The target was a DUF4468 domain-containing protein, possibly represented here by a single domain. Its site was a patch of strands and an adjoining loop, offering hydrophobic side chains, several positive charges and an exposed strand edge.

Target sequence: MIKRFAYLIFINLLCLSFTSKADEITLESIPSTEGAGLICRKNKIEINIYGETYRGKITVIKNSNRYQVISNAEYYNVPIYYHDENIKSEVVFTVTKRYFIQNKKVVSAISSDPIDKEKAEEELSLISIALKEAHENKKCLSWNIQ

Starting minibinder, 69 residues: MTEKRLRINPLDPDEAAEEIVLYDPEVVAREDGWVEARSRLPDGDVLTFENERVDDGDDLNSEFFELID

The predicted pose of the binder on its target:
């Protein structure tokens, strides 16, 4: 039925419309051995940082003056890009942290490891560094650094 | 043994709330005005969370998360 086919296409277009608006940029200001990138959506940004045996992801979710920052770091036994041989790359250690920010101030934190305030500050500063680079390239302009 | 649930309220209204099961949560007030809690997860790992103490209604419950059972 042609109407059913058009209906399915219409539904898919609606889904794409809800999720298709994103700015993307490859980051050069973030130290990494295998690259770093930023994806910006209306209420969420993601910073991905890649090393040979490391994959890091920082997610920032916003609603008005409130933010949640989720940091996930995965460490691998062998380089992530090894394929097929007798070698299998597996996650051996994971660190997950959440920071809750209200009125530009961290008001709460959750961590799978003891919280190191200095390392937390460095980790949060990566967000400002990434957004600054994005703004210099006229990307992610709806996101404020502060 | 005390079992509690940590409810994390989503900032995105289209997402469901998350819950984490905690065992024997311990709450300690720090000198810097923060409240720290340590708890054991079902798999035996330790979870730490910290919350800035809010004057009125001074507890661990906030609009971001709450400890319930």
């Amino acid at each position: 039925m042609i109407k059913r086919f058009a209906y399915l296409i219409f539904i898919n277009l609606l889904c794409l419309s809800f999720t298709s608006k994103a700015d993307e940029i490859t980051l050069e200001s973030i130290p990494s051995t295998e690259g770093a990138g930023l994806i910006c959506r209306k209420n969420k940004i993601e910073i991905n940082i890649y090393g040979e045996t490391y994959r890091g992801k920082i997610t920032v979710i916003k609603n008005s003056n409130r933010y949640q920052v989720i940091s996930n770091a995965e460490y691998y036994n062998v380089p992530i890009y090894y394929h097929d041989e007798n070698i299998k790359s597996e996650v051996v250690f994971t660190v997950t942290k959440r920071y809750f920010i209200q009125n530009k101030k961290v008001v709460s934190a959750i961590s799978s490891d003891p919280i190191d305030k200095e390392k937390a500050e460095e980790e949060l500063s990566l967000i400002s560094i990434a957004l600054k680079e994005a703004h210099e390239n006229k990307k992610c302009l709806s996101w404020n650094i502060q | 043994m005390t079992e509690k649930r940590l409810r994390i309220n989503p900032l995105d209204p289209d997402e469901a709330a998350e819950e984490i099961v905690l065992y024997d949560p311990e709450v300690v007030a720090r000198e810097d005005g923060w409240v720290e809690a340590r708890s054991r997860l079902p798999d035996g790992d330790v979870l730490t969370f910290e919350n800035e103490r809010v004057d009125d209604g001074d507890d661990l419950n906030s609009e971001f998360f709450e400890l319930i059972d």

All structures and binding outcomes described here were computational predictions, not experimental measurements.

At the start, the binder's fifth strand paired with target Val107, Ala109 and Ser111 through backbone hydrogen bonds. Binder side chains lay against target Phe100 and Ile110, and a binder loop reached the stretch from target Ile61 to Gln68.

## Variant 1: E15Q and F65L

For the E15Q, F65L variant, expected binding was on par with the running best, the starting design. Binder loop residue 15 lost its salt bridge to target Lys44. Leu65, on the sixth strand, kept the phenylalanine's contacts with target Phe100 and Ser108 and added Ile110, suggesting that an aliphatic side chain could serve there. Neither replacement was kept.

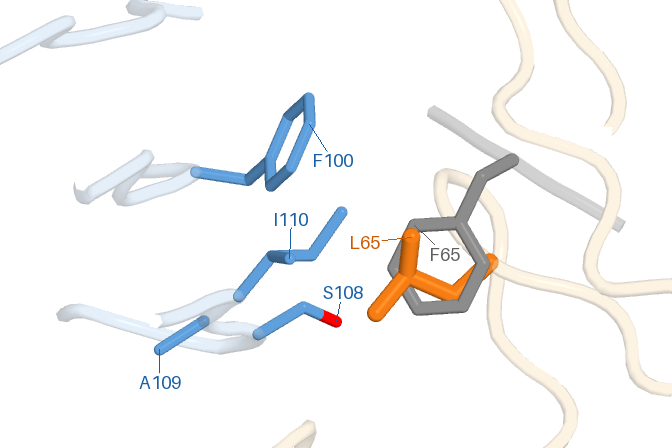
F65L is shown with target Phe100, Ser108, Ala109 and Ile110, with the old side chain gray, the new one orange and target residues blue. In every panel, a dashed line is a polar contact in that particular model; the text follows the consensus of the predictions, so the two can differ.

## Variant 2: I68V

I68V was logged as equivalent to the running best in predicted binding. Neither side chain at this sixth-strand position made steady contact with the target, and Ile68 stayed.

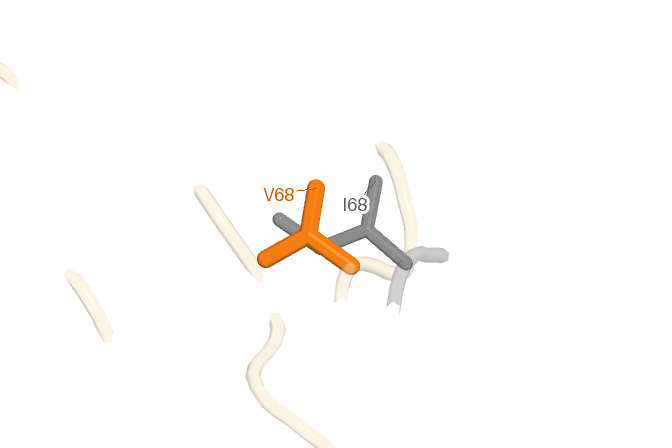
I68V is shown with no target residue close enough to draw.

## Variant 3: E63L

Taken on its own, E63L appeared binding-neutral in the model. Binder loop residue Glu63 had formed a salt bridge with target Arg66 and a hydrogen bond with Gln102, whereas leucine only grazed Gln102. Those polar contacts seemed dispensable, although Glu63 was retained.

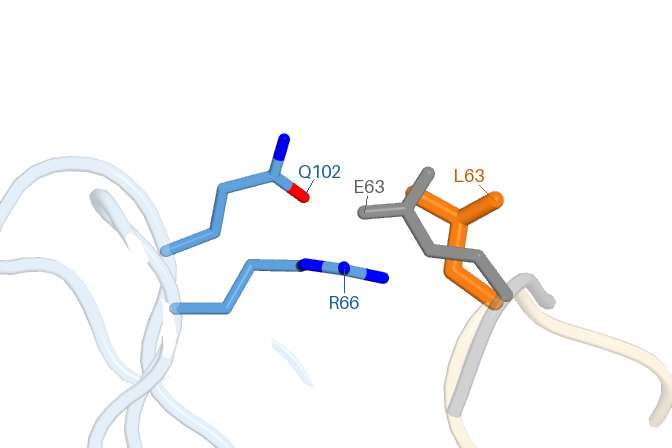
E63L is shown with target Arg66 and Gln102.

## Variant 4: L11A

Versus the running best, L11A was predicted to be the weaker binder. Binder loop residue Leu11 had rested against target Ile61, Arg66, Tyr67 and Gln68, with a backbone hydrogen bond to Asn63. The alanine variant could not be placed reliably, perhaps because a methyl group filled too little of that space. It was dropped.

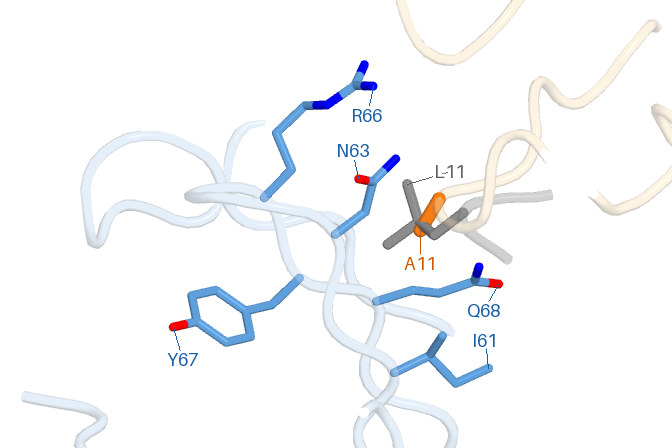
L11A is shown with target Ile61, Asn63, Arg66, Tyr67 and Gln68.

## Variant 5: L11R

L11R gave a computed loss in affinity, and its binding position was also uncertain. A long, positive side chain probably suited leucine's spot poorly, particularly beside target Arg66. Leu11 remained.

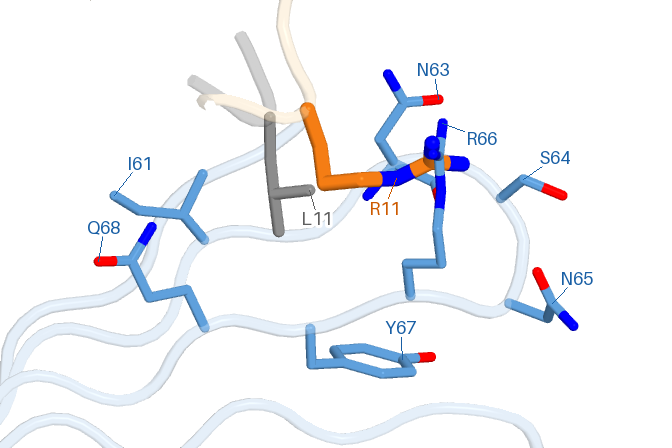
L11R, laid onto the earlier design's pose, is shown with target Ile61 and Asn63 through Gln68.

## Variant 6: E52N

Following E52N, the complex showed unchanged predicted binding. This fifth-strand position lost its salt bridge to target Lys105 but kept its packing and backbone hydrogen bond with Val107, which may have mattered more than the charge. The replacement was not kept.

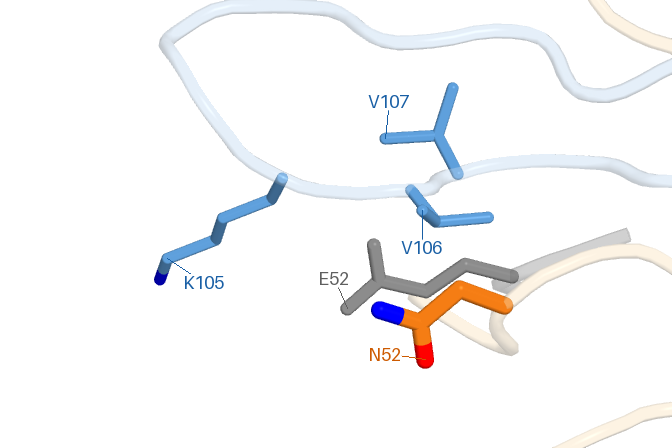
E52N is shown with target Lys105, Val106 and Val107.

## Variant 7: E15R and E63Y

For the E15R, E63Y variant, expected binding was weaker than the running best's, and no reliable arrangement emerged. The two binder glutamates had paired with target Lys44 and Arg66. Arg15 might have repelled Lys44, but the pair of replacements left the cause unresolved. Both were dropped.

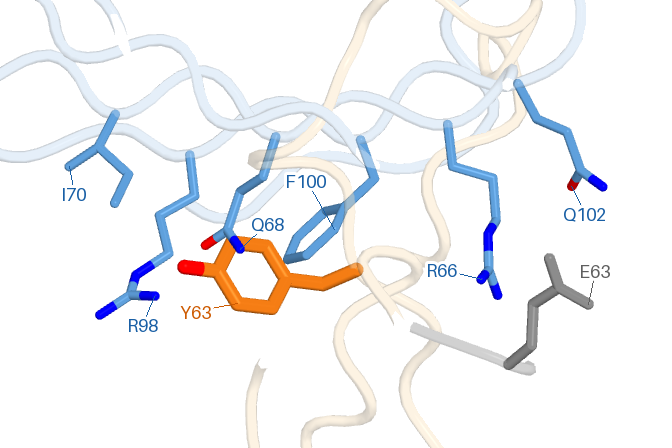
E63Y, laid onto the earlier design's pose, is shown with target residues including Arg66, Phe100 and Gln102.

## Variant 8: L11V and N61D

L11V with N61D was logged as far better than the running best in predicted binding. Binder Val11 preserved all of leucine's contacts and added packing against target Lys62 and Asn63, so a compact, branched side chain may have seated the loop more snugly.

Binder loop residue 61 had no steady target contact in either form, although a negative charge might have suited this basic surface. Elsewhere, binder Thr48 met target Ile115 and binder Ser62 hydrogen-bonded to target Ser108. The credit could not be divided, and both replacements were carried forward.

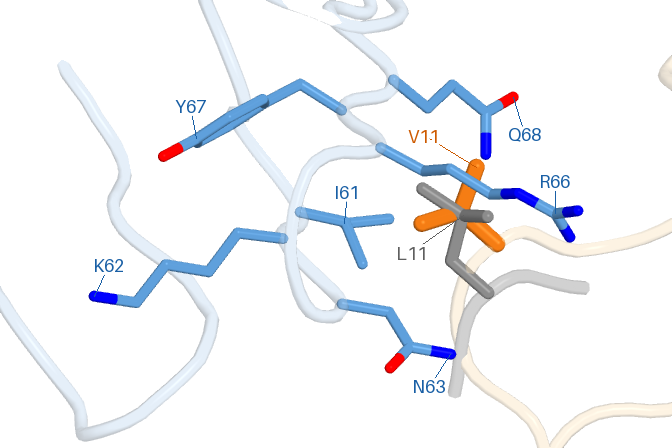
L11V is shown with target Ile61, Lys62, Asn63, Arg66, Tyr67 and Gln68.

## Variant 9: E50G

Taken on its own, E50G was predicted to favor binding. On the binder's fifth strand, glycine kept the backbone hydrogen bond to target Ala109 while giving up the packing on Ile115 and the salt bridge to Lys117.

Binder Trp34, on the neighboring strand, left target Val106 and gained contact with Ser108, Ala109 and Ile115. Removing the glutamate side chain plausibly made room for its large ring. This variant became the running best.

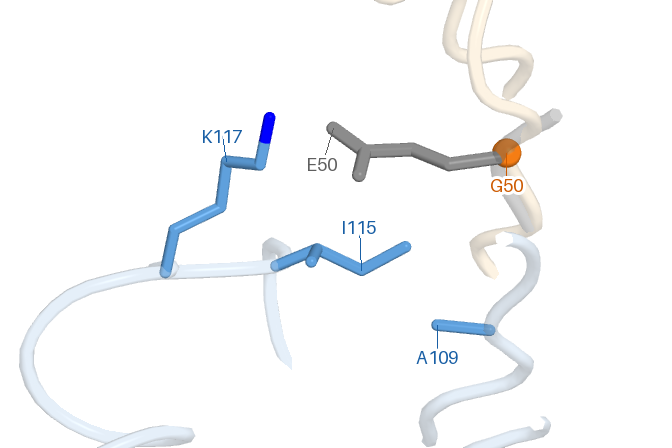
E50G is shown with target Ala109, Ile115 and Lys117.

## Variant 10: F64Y

Versus the running best, F64Y was modelled as an equally good binder. The ring in this binder loop still lay against target Arg66, Phe100, Val107 and Ser108. The new hydroxyl allowed a hydrogen bond to Gln102, to no evident benefit, and Phe64 stayed.

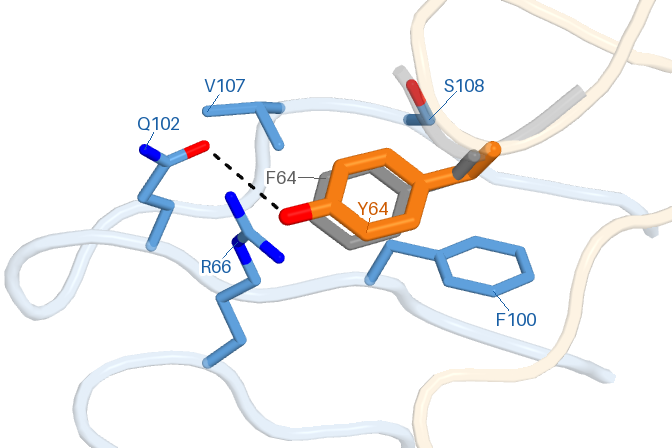
F64Y is shown with target Arg66, Phe100, Gln102, Val107 and Ser108.

## Variant 11: E63Y

E63Y produced no change in computed affinity and was not kept. Binder residue 63 traded its salt bridge with target Arg66 for packing against the same residue. This pointed toward E15R, or the combination, as the trouble in variant 7, although the background had since changed.

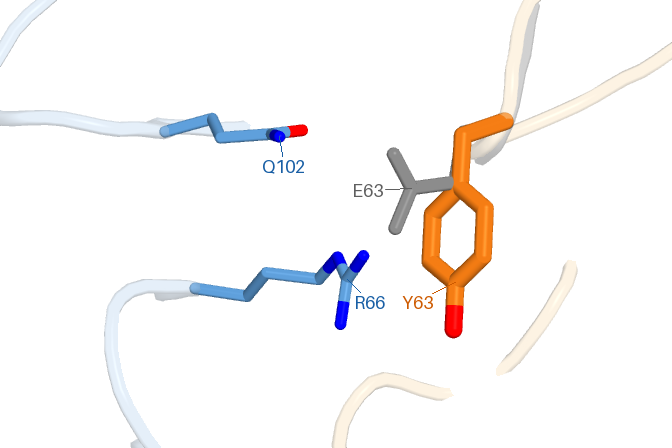
E63Y is shown with target Arg66 and Gln102.

## Variant 12: D12I and L47H

Following D12I and L47H, predicted binding was unchanged. Binder loop residue Ile12 packed against target Ile61, which aspartate had only brushed. His47, on the fifth strand, retained leucine's contact with target Ile110, reached Ser111 and Ser112, and hydrogen-bonded to Thr96. Binder Leu6 and Ile8 lost contact with target Ile110, possibly offsetting those additions. Neither replacement was kept.

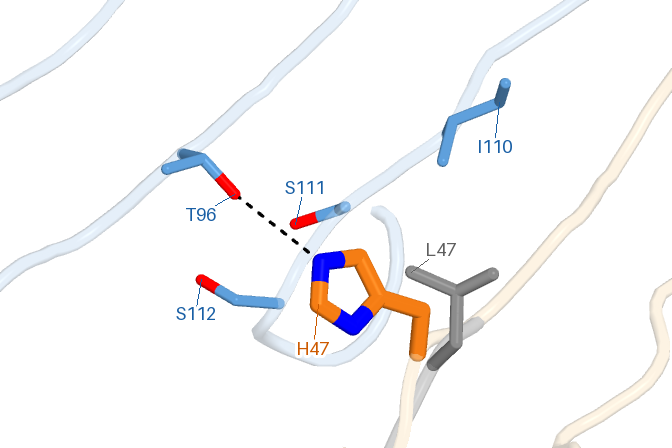
L47H is shown with target Thr96, Ile110, Ser111 and Ser112.

## Variant 13: V46L

For V46L, expected binding matched the running best's. This fifth-strand position sat at the rim, where valine had skimmed target Ser111 and Ser112 and leucine skimmed only Ser112. Val46 stayed.

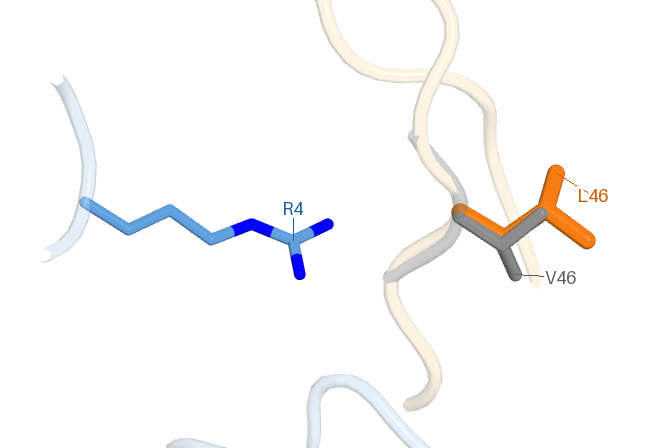
V46L is shown with target Arg4, with the old binder laid onto the new pose.

## Variant 14: E36A and G50R

E36A with G50R was logged as far worse than the running best in predicted binding. Ala36, on the binder's fourth strand, lost glutamate's packing against target Ile115. Binder Arg50 touched Ile115 instead and kept the backbone bond to target Ala109, but binder Trp34 lost target Ser108 and Ala109. Renewed bulk at position 50 may have crowded the tryptophan, though neither replacement was isolated. Both were dropped.

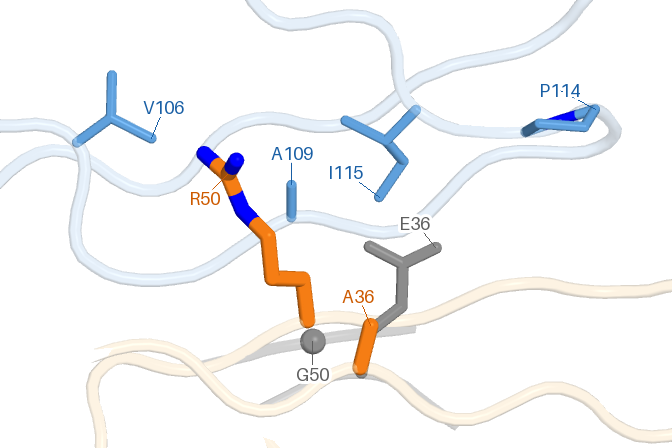
G50R and E36A are shown with target Val106, Ala109, Pro114 and Ile115.

## Variant 15: F49A and E52R

Taken together, F49A and E52R appeared to disfavor binding in the model. On the binder's fifth strand, Phe49 had packed against target Ile110, which alanine scarcely reached. Arg52 kept the contacts with target Val107 but lost the salt bridge to Lys105. That bridge had been expendable in E52N, so lost hydrophobic packing or repulsion from Lys105 seemed likelier causes. Neither replacement was kept.

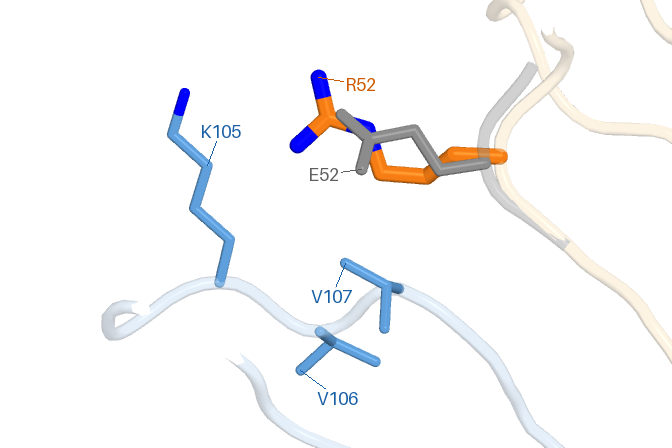
E52R is shown with target Lys105, Val106 and Val107.

## Variant 16: E36K

Versus the running best, E36K was predicted to be the stronger binder. Like glutamate, binder Lys36 packed against target Ile115, and it added a hydrogen bond to that residue's backbone. Lysine's long chain and terminal hydrogen-bond donor plausibly let it do both. Binder Trp34 also regained target Val106 and left Lys117. The replacement was kept.

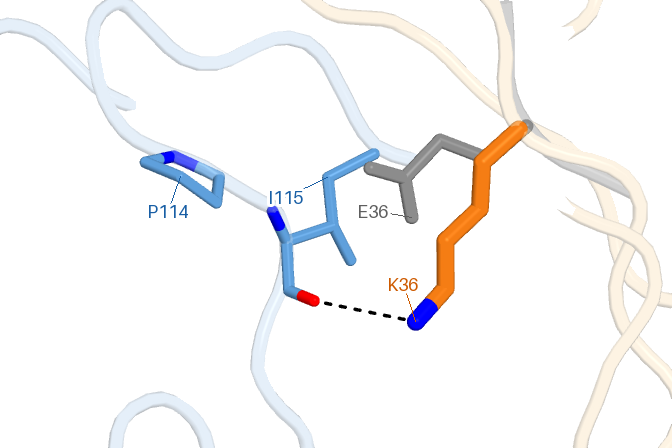
E36K is shown with target Pro114 and Ile115.

## The resulting design

The best design carried L11V, E36K, E50G and N61D. Its predicted binding was far better than the starting design's, and its interface was modelled with confidence.

Final sequence: MTEKRLRINPVDPDEAAEEIVLYDPEVVAREDGWVKARSRLPDGDVLTFGNERVDDGDDLDSEFFELID

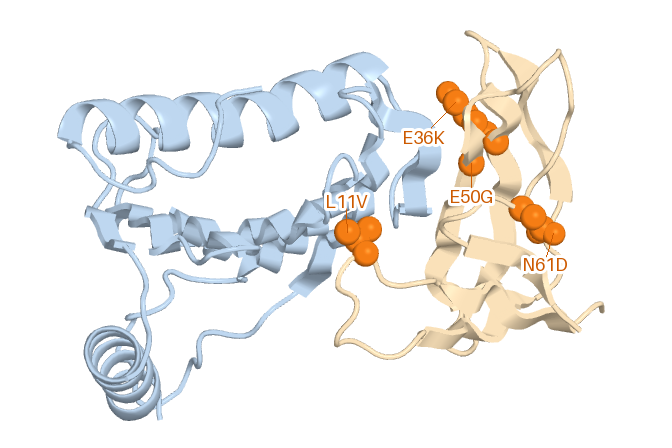
The whole final complex is shown with the target pale blue, the binder pale orange and side chains that differ from the start as orange spheres.

## What the target wants

The predictions favored a binder strand paired through positions 48, 50 and 52 with target Ser111, Ala109 and Val107. Binder Leu6, Ile8, Leu47, Phe49, Phe64 and Phe65 covered the hydrophobic patch around target Phe100 and Ile110.

Binder position 11 was best served by a medium-sized, branched hydrophobic side chain against target Ile61 through Gln68, with valine accompanied by Asp61 in the best design. The predictions also favored glycine at 50, apparently leaving room for binder Trp34, and lysine at 36 to reach the backbone of target Ile115. Salt bridges from binder positions 15, 52 and 63 seemed individually optional.

The predictions argued against alanine or arginine at binder position 11. They also disfavored E36A with G50R, F49A with E52R, and E15R with E63Y. Each pair put an arginine where a glutamate had originally met a target lysine, a reason for caution with positive charge at those positions, though none of those arginines was tested alone.